# Designing a minibinder for ribosomal protein uL5

The target is bacterial large ribosomal subunit protein uL5.

Target sequence: MSLMSTYYQKVAPKLMEEFGVKNALALPRIEKVVINVGAAEALSSKDVLEKIKEQIAIITGQRPRITEAKKSISTFKLKEGDPIGVMVTLRGKMAWDFIEKFAKIIAPRIRDFRGLPDEKFDVRGNYSFGMTEQILFPQIDYAKVDKIRGLVFTIVIKNGDPEKSKKLLELLGLPFKK

Starting binder: DDDDDDEDEEIIEILVNLFKKMRKYKKKGDKKGVKRAMQVAELLVMDYGEDNDELEELYNKLYEKFMKDQ

Predicted complex (target, then binder):
Amino acid sequence: MSLMSTYYQKVAPKLMEEFGVKNALALPRIEKVVINVGAAEALSSKDVLEKIKEQIAIITGQRPRITEAKKSISTFKLKEGDPIGVMVTLRGKMAWDFIEKFAKIIAPRIRDFRGLPDEKFDVRGNYSFGMTEQILFPQIDYAKVDKIRGLVFTIVIKNGDPEKSKKLLELLGLPFKK
Amino acid sequence: DDDDDDEDEEIIEILVNLFKKMRKYKKKGDKKGVKRAMQVAELLVMDYGEDNDELEELYNKLYEKFMKDQ
């Protein structure tokens, strides 16, 4: 049973019962997954950004875009429009597939993994997690990796709050700290 | 393209299974279970039905059949 099927057939009814939600439209649910890779070294090499884009495309199945500095910051020698990272937004099946892969395959492979931190929910119940090594993804050919890089993903949850969103993700199988 | 077809097939299967659960809940007299399953079916159609006429048509057919059997 896929994670999407699990949500609609098992998780949603349980959330309605547990939180007293009478209208399913008010349920917390996955809106999208946003994946970001910051690349401060990208200021010196355009090739680094293209390599990051290729790796993220392999991991997610979707072509990412380059993120740019929004304002000039003279202390860091950043100008508005300078490339500073790579980002992709996954929706629908792509988002579900990423979350399932992370929960079932990637999280168990994290070195010294003690469970997901539960303090990374924002006030709207969105969840962010930082990974230090992209090579944890099985689609990445370690022999072709130029540098080990981290990534940050954010699970954007509609109608969430920290309590409801944590319960949603626990029921979907994300291994939070006990 | 194949991913889009697989997603549409999966969504349709989920909808059918939700109505199967509704019928099981009705036989057990579980009115809360029926209501929750029906609302989740509505949520599924709201989330995926905008560009999927087949899903919306199937929902209407399954809903009418379920209401007749009540």

Every structure and binding outcome here is computed rather than measured.

1. I14Y+R36H+L44I+Y48L is predicted to strongly destabilize the starting complex. The binder's original Ile14, Leu44 and Tyr48 all lie against target Tyr8, while its Arg36 forms a salt bridge with target Glu17. The variant cannot be placed reliably, so its contacts are unknown. Reshaping three side chains around one aromatic ring may spoil their fit.

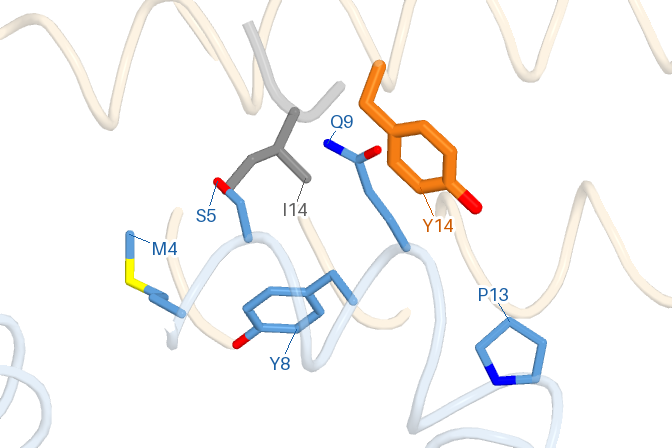
I14Y beside target Met4, Ser5, Tyr8, Gln9 and Pro13, with the old side chain gray, the new one orange and target residues blue. Throughout, dashed lines are the polar contacts of just the one model drawn; the text goes by what most predictions agree on, which may be fewer bonds.

2. D3Y+D8K+Y48F is predicted to stabilize the complex and becomes the running best. In the binder's first helix, Tyr3 rests on target Met94, which aspartate only grazed, and position 8 still makes no lasting contact. In the second helix, Phe48 gives up a hydrogen bond to target Trp96 but stays against Met4 and Tyr8. Added nonpolar contact may help, though no substitution is tested alone.

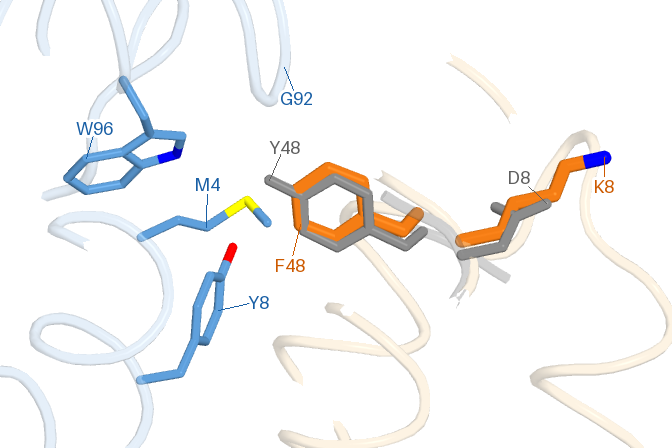
Y48F and D8K, with target Met4, Tyr8, Gly92 and Trp96.

3. With I14Y+N17T+R36L+V40L, the prediction is a much less stable complex than the running best. Binder Tyr14 loses isoleucine's contacts with target Met4 and Ser5, binder Thr17 lets go of target Gln9, and binder Leu40 trades target Tyr8 and Ala12 for Met16. The whole binder shifts, perhaps because the larger side chains at 14 and 40 do not fit the old arrangement.

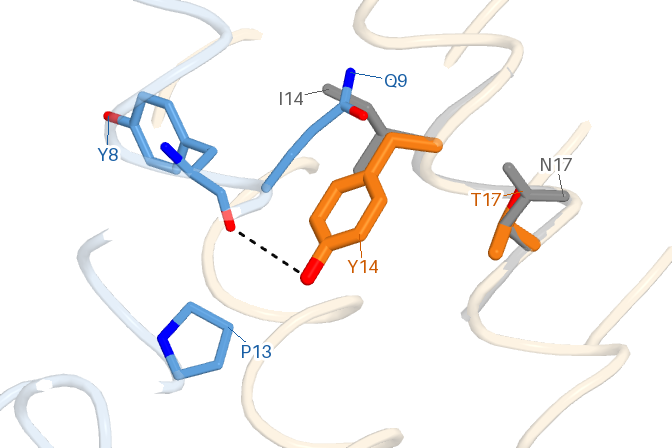
I14Y and N17T near target Tyr8, Gln9 and Pro13, with the old binder overlaid on the new pose.

4. Q39K alone is predicted to destabilize the complex. Gln39, in the binder's second helix, touches target Met16 and hydrogen-bonds to the backbone of target Ala24. Lysine keeps only the Met16 contact, suggesting that a neutral amide suits this stretch of backbone better than a longer, charged side chain.

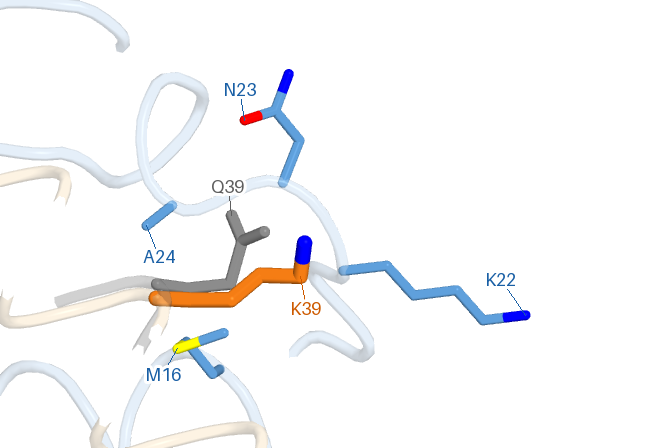
Q39K with target Met16, Lys22, Asn23 and Ala24.

5. N52H is predicted to stabilize the complex and is carried forward. Neither side chain at this binder loop position makes a steady contact with the target. Elsewhere, binder Phe48 gains a contact with target Gly92, so the effect may be indirect, but the contacts offer no clear explanation.

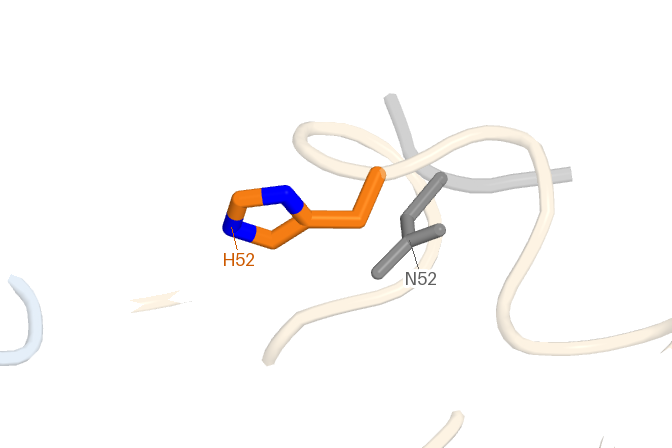
N52H, with no target residue near enough to draw.

6. Y3F+E7P+F48T brings a large predicted loss of stability. Binder Tyr3 hydrogen-bonds to target Asp97 and the backbone of Lys93 and Met94, whereas Phe3 has no lasting contact. Binder Pro7 loses glutamate's bond to the target Lys93 backbone and may distort its own helix. The small Thr48 gives up the binder ring's packing against target Met4, Tyr8 and Gly92. Any of these could contribute.

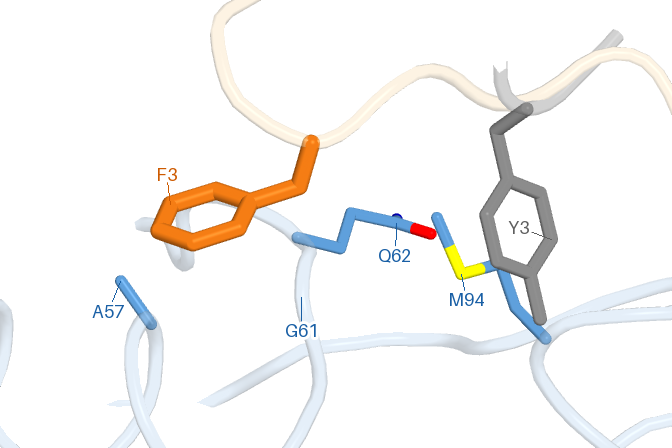
Y3F with target Ala57, Gly61, Gln62 and Met94, the old binder overlaid on the new pose.

7. E10Y+Q39I+V40W+F48Q is expected to destabilize the complex severely, and no dependable binding mode emerges. The substitutions remove the charge that pairs binder Glu10 with target Lys93, along with the binder's Gln39 amide and Phe48 ring. Tryptophan may also be too bulky where binder Val40 meets target Tyr8, Ala12 and Pro13.

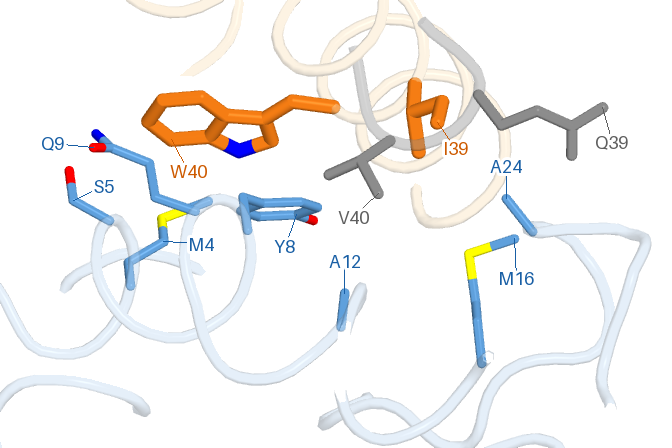
V40W and Q39I among target residues including Tyr8, Ala12, Met16 and Ala24.

8. R36I leaves predicted stability about the same, so the running best keeps arginine. In that design, binder Arg36 touches target Met16, while isoleucine lies against target Pro13 and Glu17 instead. This looks like an even exchange, implying that a positive charge is dispensable here.

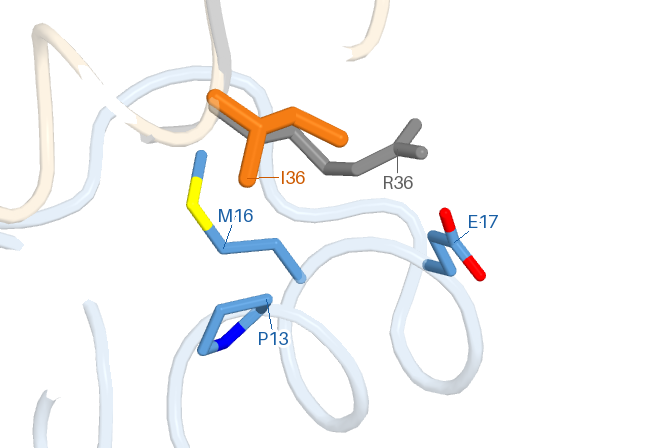
R36I with target Pro13, Met16 and Glu17.

9. I11A+K21M+G33K+R36I is predicted to stabilize the complex, and all four substitutions join the running best. Binder Ile36 now spans target Pro13, Met16 and Glu17. Binder Met21 packs against target Gln9, replacing lysine's hydrogen bond to that residue's backbone, while the binder's Ala11 and Lys33 only brush the target. Binder Glu10 and Asn17 gain hydrogen bonds to target Ser5 and Gln9, respectively, though binder Leu43 leaves target Leu25. Since R36I alone makes little difference, the gain probably requires at least one of its companions.

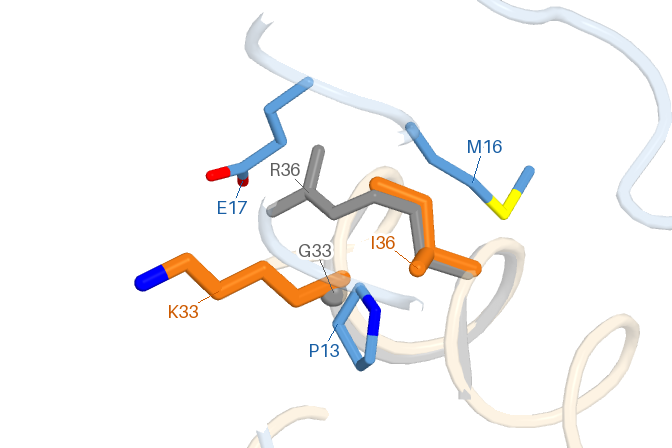
R36I and G33K with target Pro13, Met16 and Glu17.

10. F48P is predicted to destabilize the complex sharply. The ring's contacts with target Met4, Tyr8 and Gly92 disappear, as do hydrogen bonds from binder Glu10 to target Ser5 and binder Asp47 to target Tyr8. This single substitution points to the importance of position 48, although proline may disturb the helix as well as remove packing.

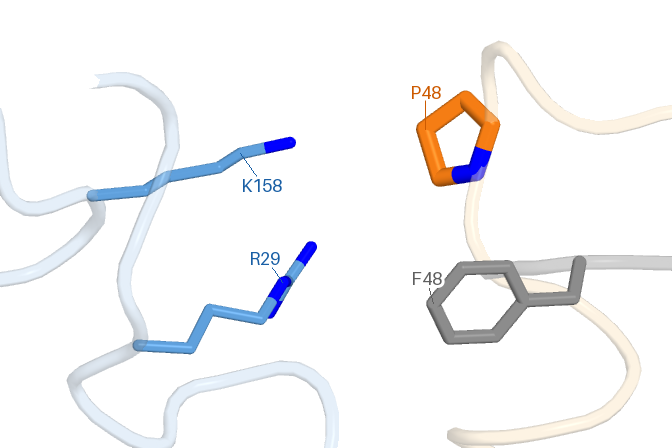
F48P with target Arg29 and Lys158, the old binder overlaid on the new pose.

11. For E7W+L43F+F48Y, predicted stability falls steeply. Binder Trp7 still touches target Lys93 but loses the bond to its backbone. Binder Phe43 leaves target Tyr8 and picks up Tyr7, Leu25 and Leu27, while binder Tyr48 regains the hydrogen bond to target Trp96. The new contacts apparently fail to make up for those displaced.

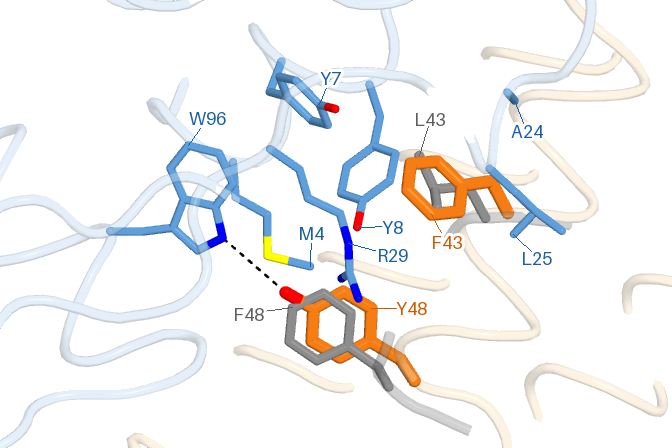
L43F and F48Y among target residues including Tyr7, Tyr8, Leu25, Arg29 and Trp96.

12. Y3F+E10F+Q39H is predicted to destabilize the complex. Binder Phe3 lacks the hydroxyl that bonds to target Asp97. Binder Phe10 touches target Ser2 and Lys93, but cannot replace glutamate's hydrogen bonds to Ser2 and Ser5 or its salt bridge to Lys93. Binder His39 keeps a bond to the target backbone at Lys22 and loses the one at Ala24. Lost polar contacts are a plausible common cause.

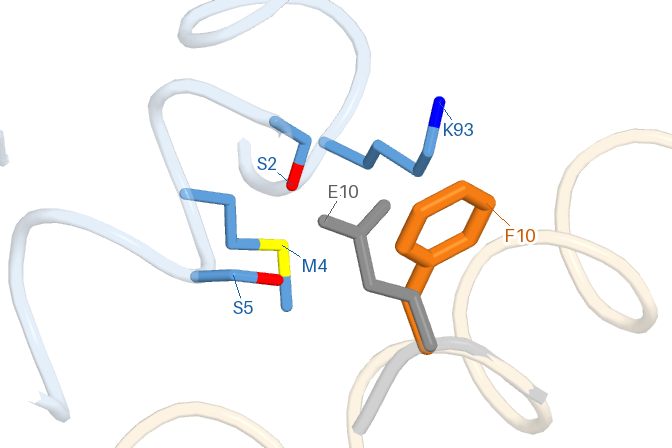
E10F with target Ser2, Met4, Ser5 and Lys93.

13. A11L makes essentially no difference to predicted stability and is not kept. Binder Leu11 packs against target Met4, which alanine hardly reaches, and binder Leu43 and Asp47 add packing with target Leu25 and Arg29. Binder Ile14, however, loses target Tyr8, so the changes may cancel.

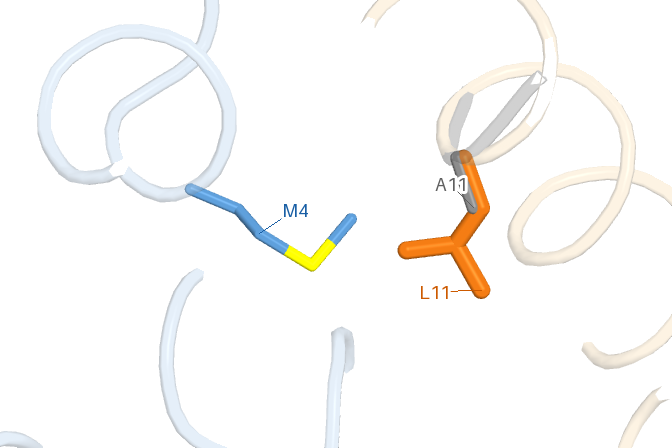
A11L beside target Met4.

14. Y3F+E10K+L18A is predicted to destabilize the complex greatly. Binder Lys10 stays against target Met4 but loses both serine hydrogen bonds and the salt bridge, and its positive charge may repel target Lys93. Binder Phe3 again loses target Asp97 and Lys93, and shortening binder Leu18 removes a faint contact with target Tyr8 and Gln9.

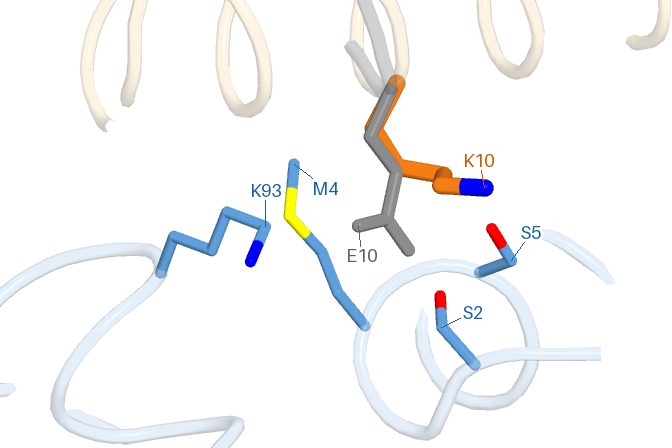
E10K with target Ser2, Met4, Ser5 and Lys93.

15. E10K+V40Q+L43V+F48Y gives a far less stable predicted complex, with a placement too uncertain to read contacts from. Besides reversing the charge at binder position 10, it makes position 40 polar and shortens position 43. Both changes could loosen the packing around target Tyr8.

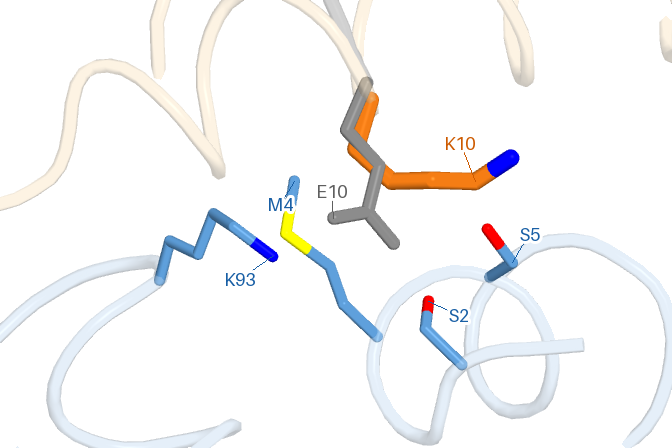
E10K with target Ser2, Met4, Ser5 and Lys93, the variant overlaid on the earlier design's pose.

16. E10R+I14E+L18A is predicted to strongly destabilize the complex, again without a trustworthy pose. Arginine removes the acidic partner of target Lys93. Glutamate puts a charge where binder Ile14 covers target Met4, Ser5 and Tyr8, and burying it there would probably be costly.

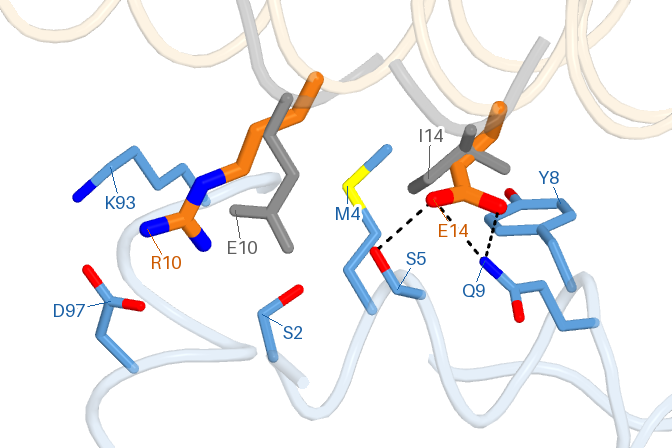
E10R and I14E among target residues including Met4, Ser5, Tyr8 and Lys93.

17. With E10D+L18F+L43I+F48Q, predicted stability drops far below the running best, and the binder's position is uncertain. Aspartate keeps the charge of binder Glu10 but may be too short to reach its partners. The other substitutions all alter side chains near target Tyr8, including the binder's Phe48 ring, and their effects cannot be separated.

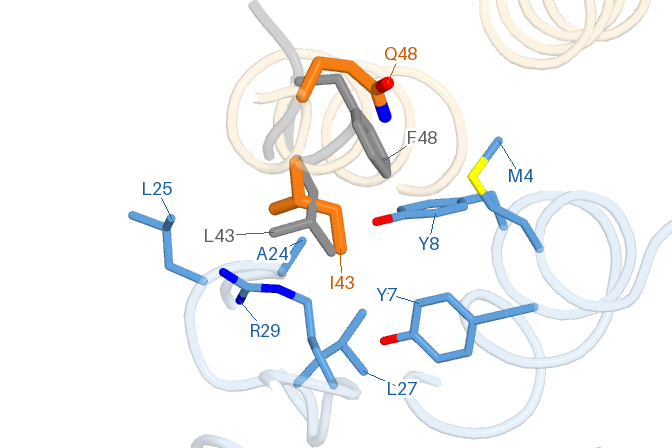
L43I and F48Q among target residues including Met4, Tyr8, Ala24 and Arg29.

The best design overall comes from trial 9. It carries D3Y+D8K+I11A+K21M+G33K+R36I+Y48F+N52H and is predicted to form a much more stable complex than the starting binder, with a confidently modelled interface.

Final binder: DDYDDDEKEEAIEILVNLFKMMRKYKKKGDKKKVKIAMQVAELLVMDFGEDHDELEELYNKLYEKFMKDQ

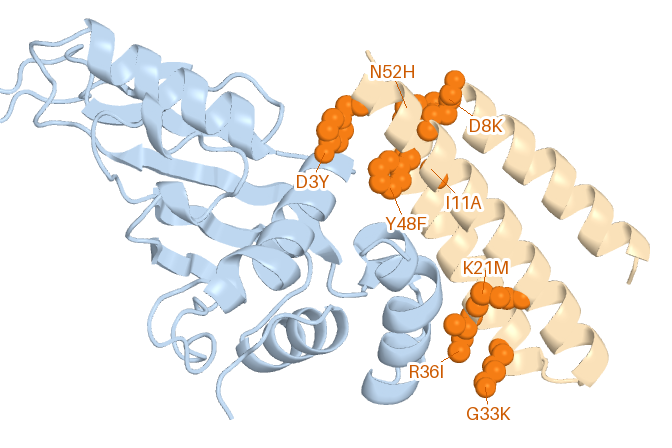
The final complex, with the target pale blue, the binder pale orange and side chains that differ from the start as orange spheres.

Against this target, the predictions favor two helices that gather nonpolar side chains around target Tyr8: binder Ile14, Val40, Leu43, Leu44 and Phe48, with the first and last also covering target Met4. Position 48 appears to want an aromatic ring. Nearby, binder Met21 and Ile36 suit the surface formed by target Gln9, Pro13 and Met16, though arginine serves about equally well at 36.

They also favor specific polar partners around that core. Binder Glu10 pairs with target Lys93, Ser2 and Ser5, and binder Asp47 with target Arg29 and Tyr8. Binder Tyr3 offers a hydroxyl to target Asp97, while binder Glu7 and Gln39 hydrogen-bond to the target's backbone.

The clearest things to avoid, each predicted to destabilize on its own, are proline at binder position 48 and lysine at 39. Combined substitutions argue more tentatively against a positive charge or aromatic ring at 10, bulky or polar replacements at 14 and 40, reshaping Leu43, replacing Glu7 and removing the Tyr3 hydroxyl.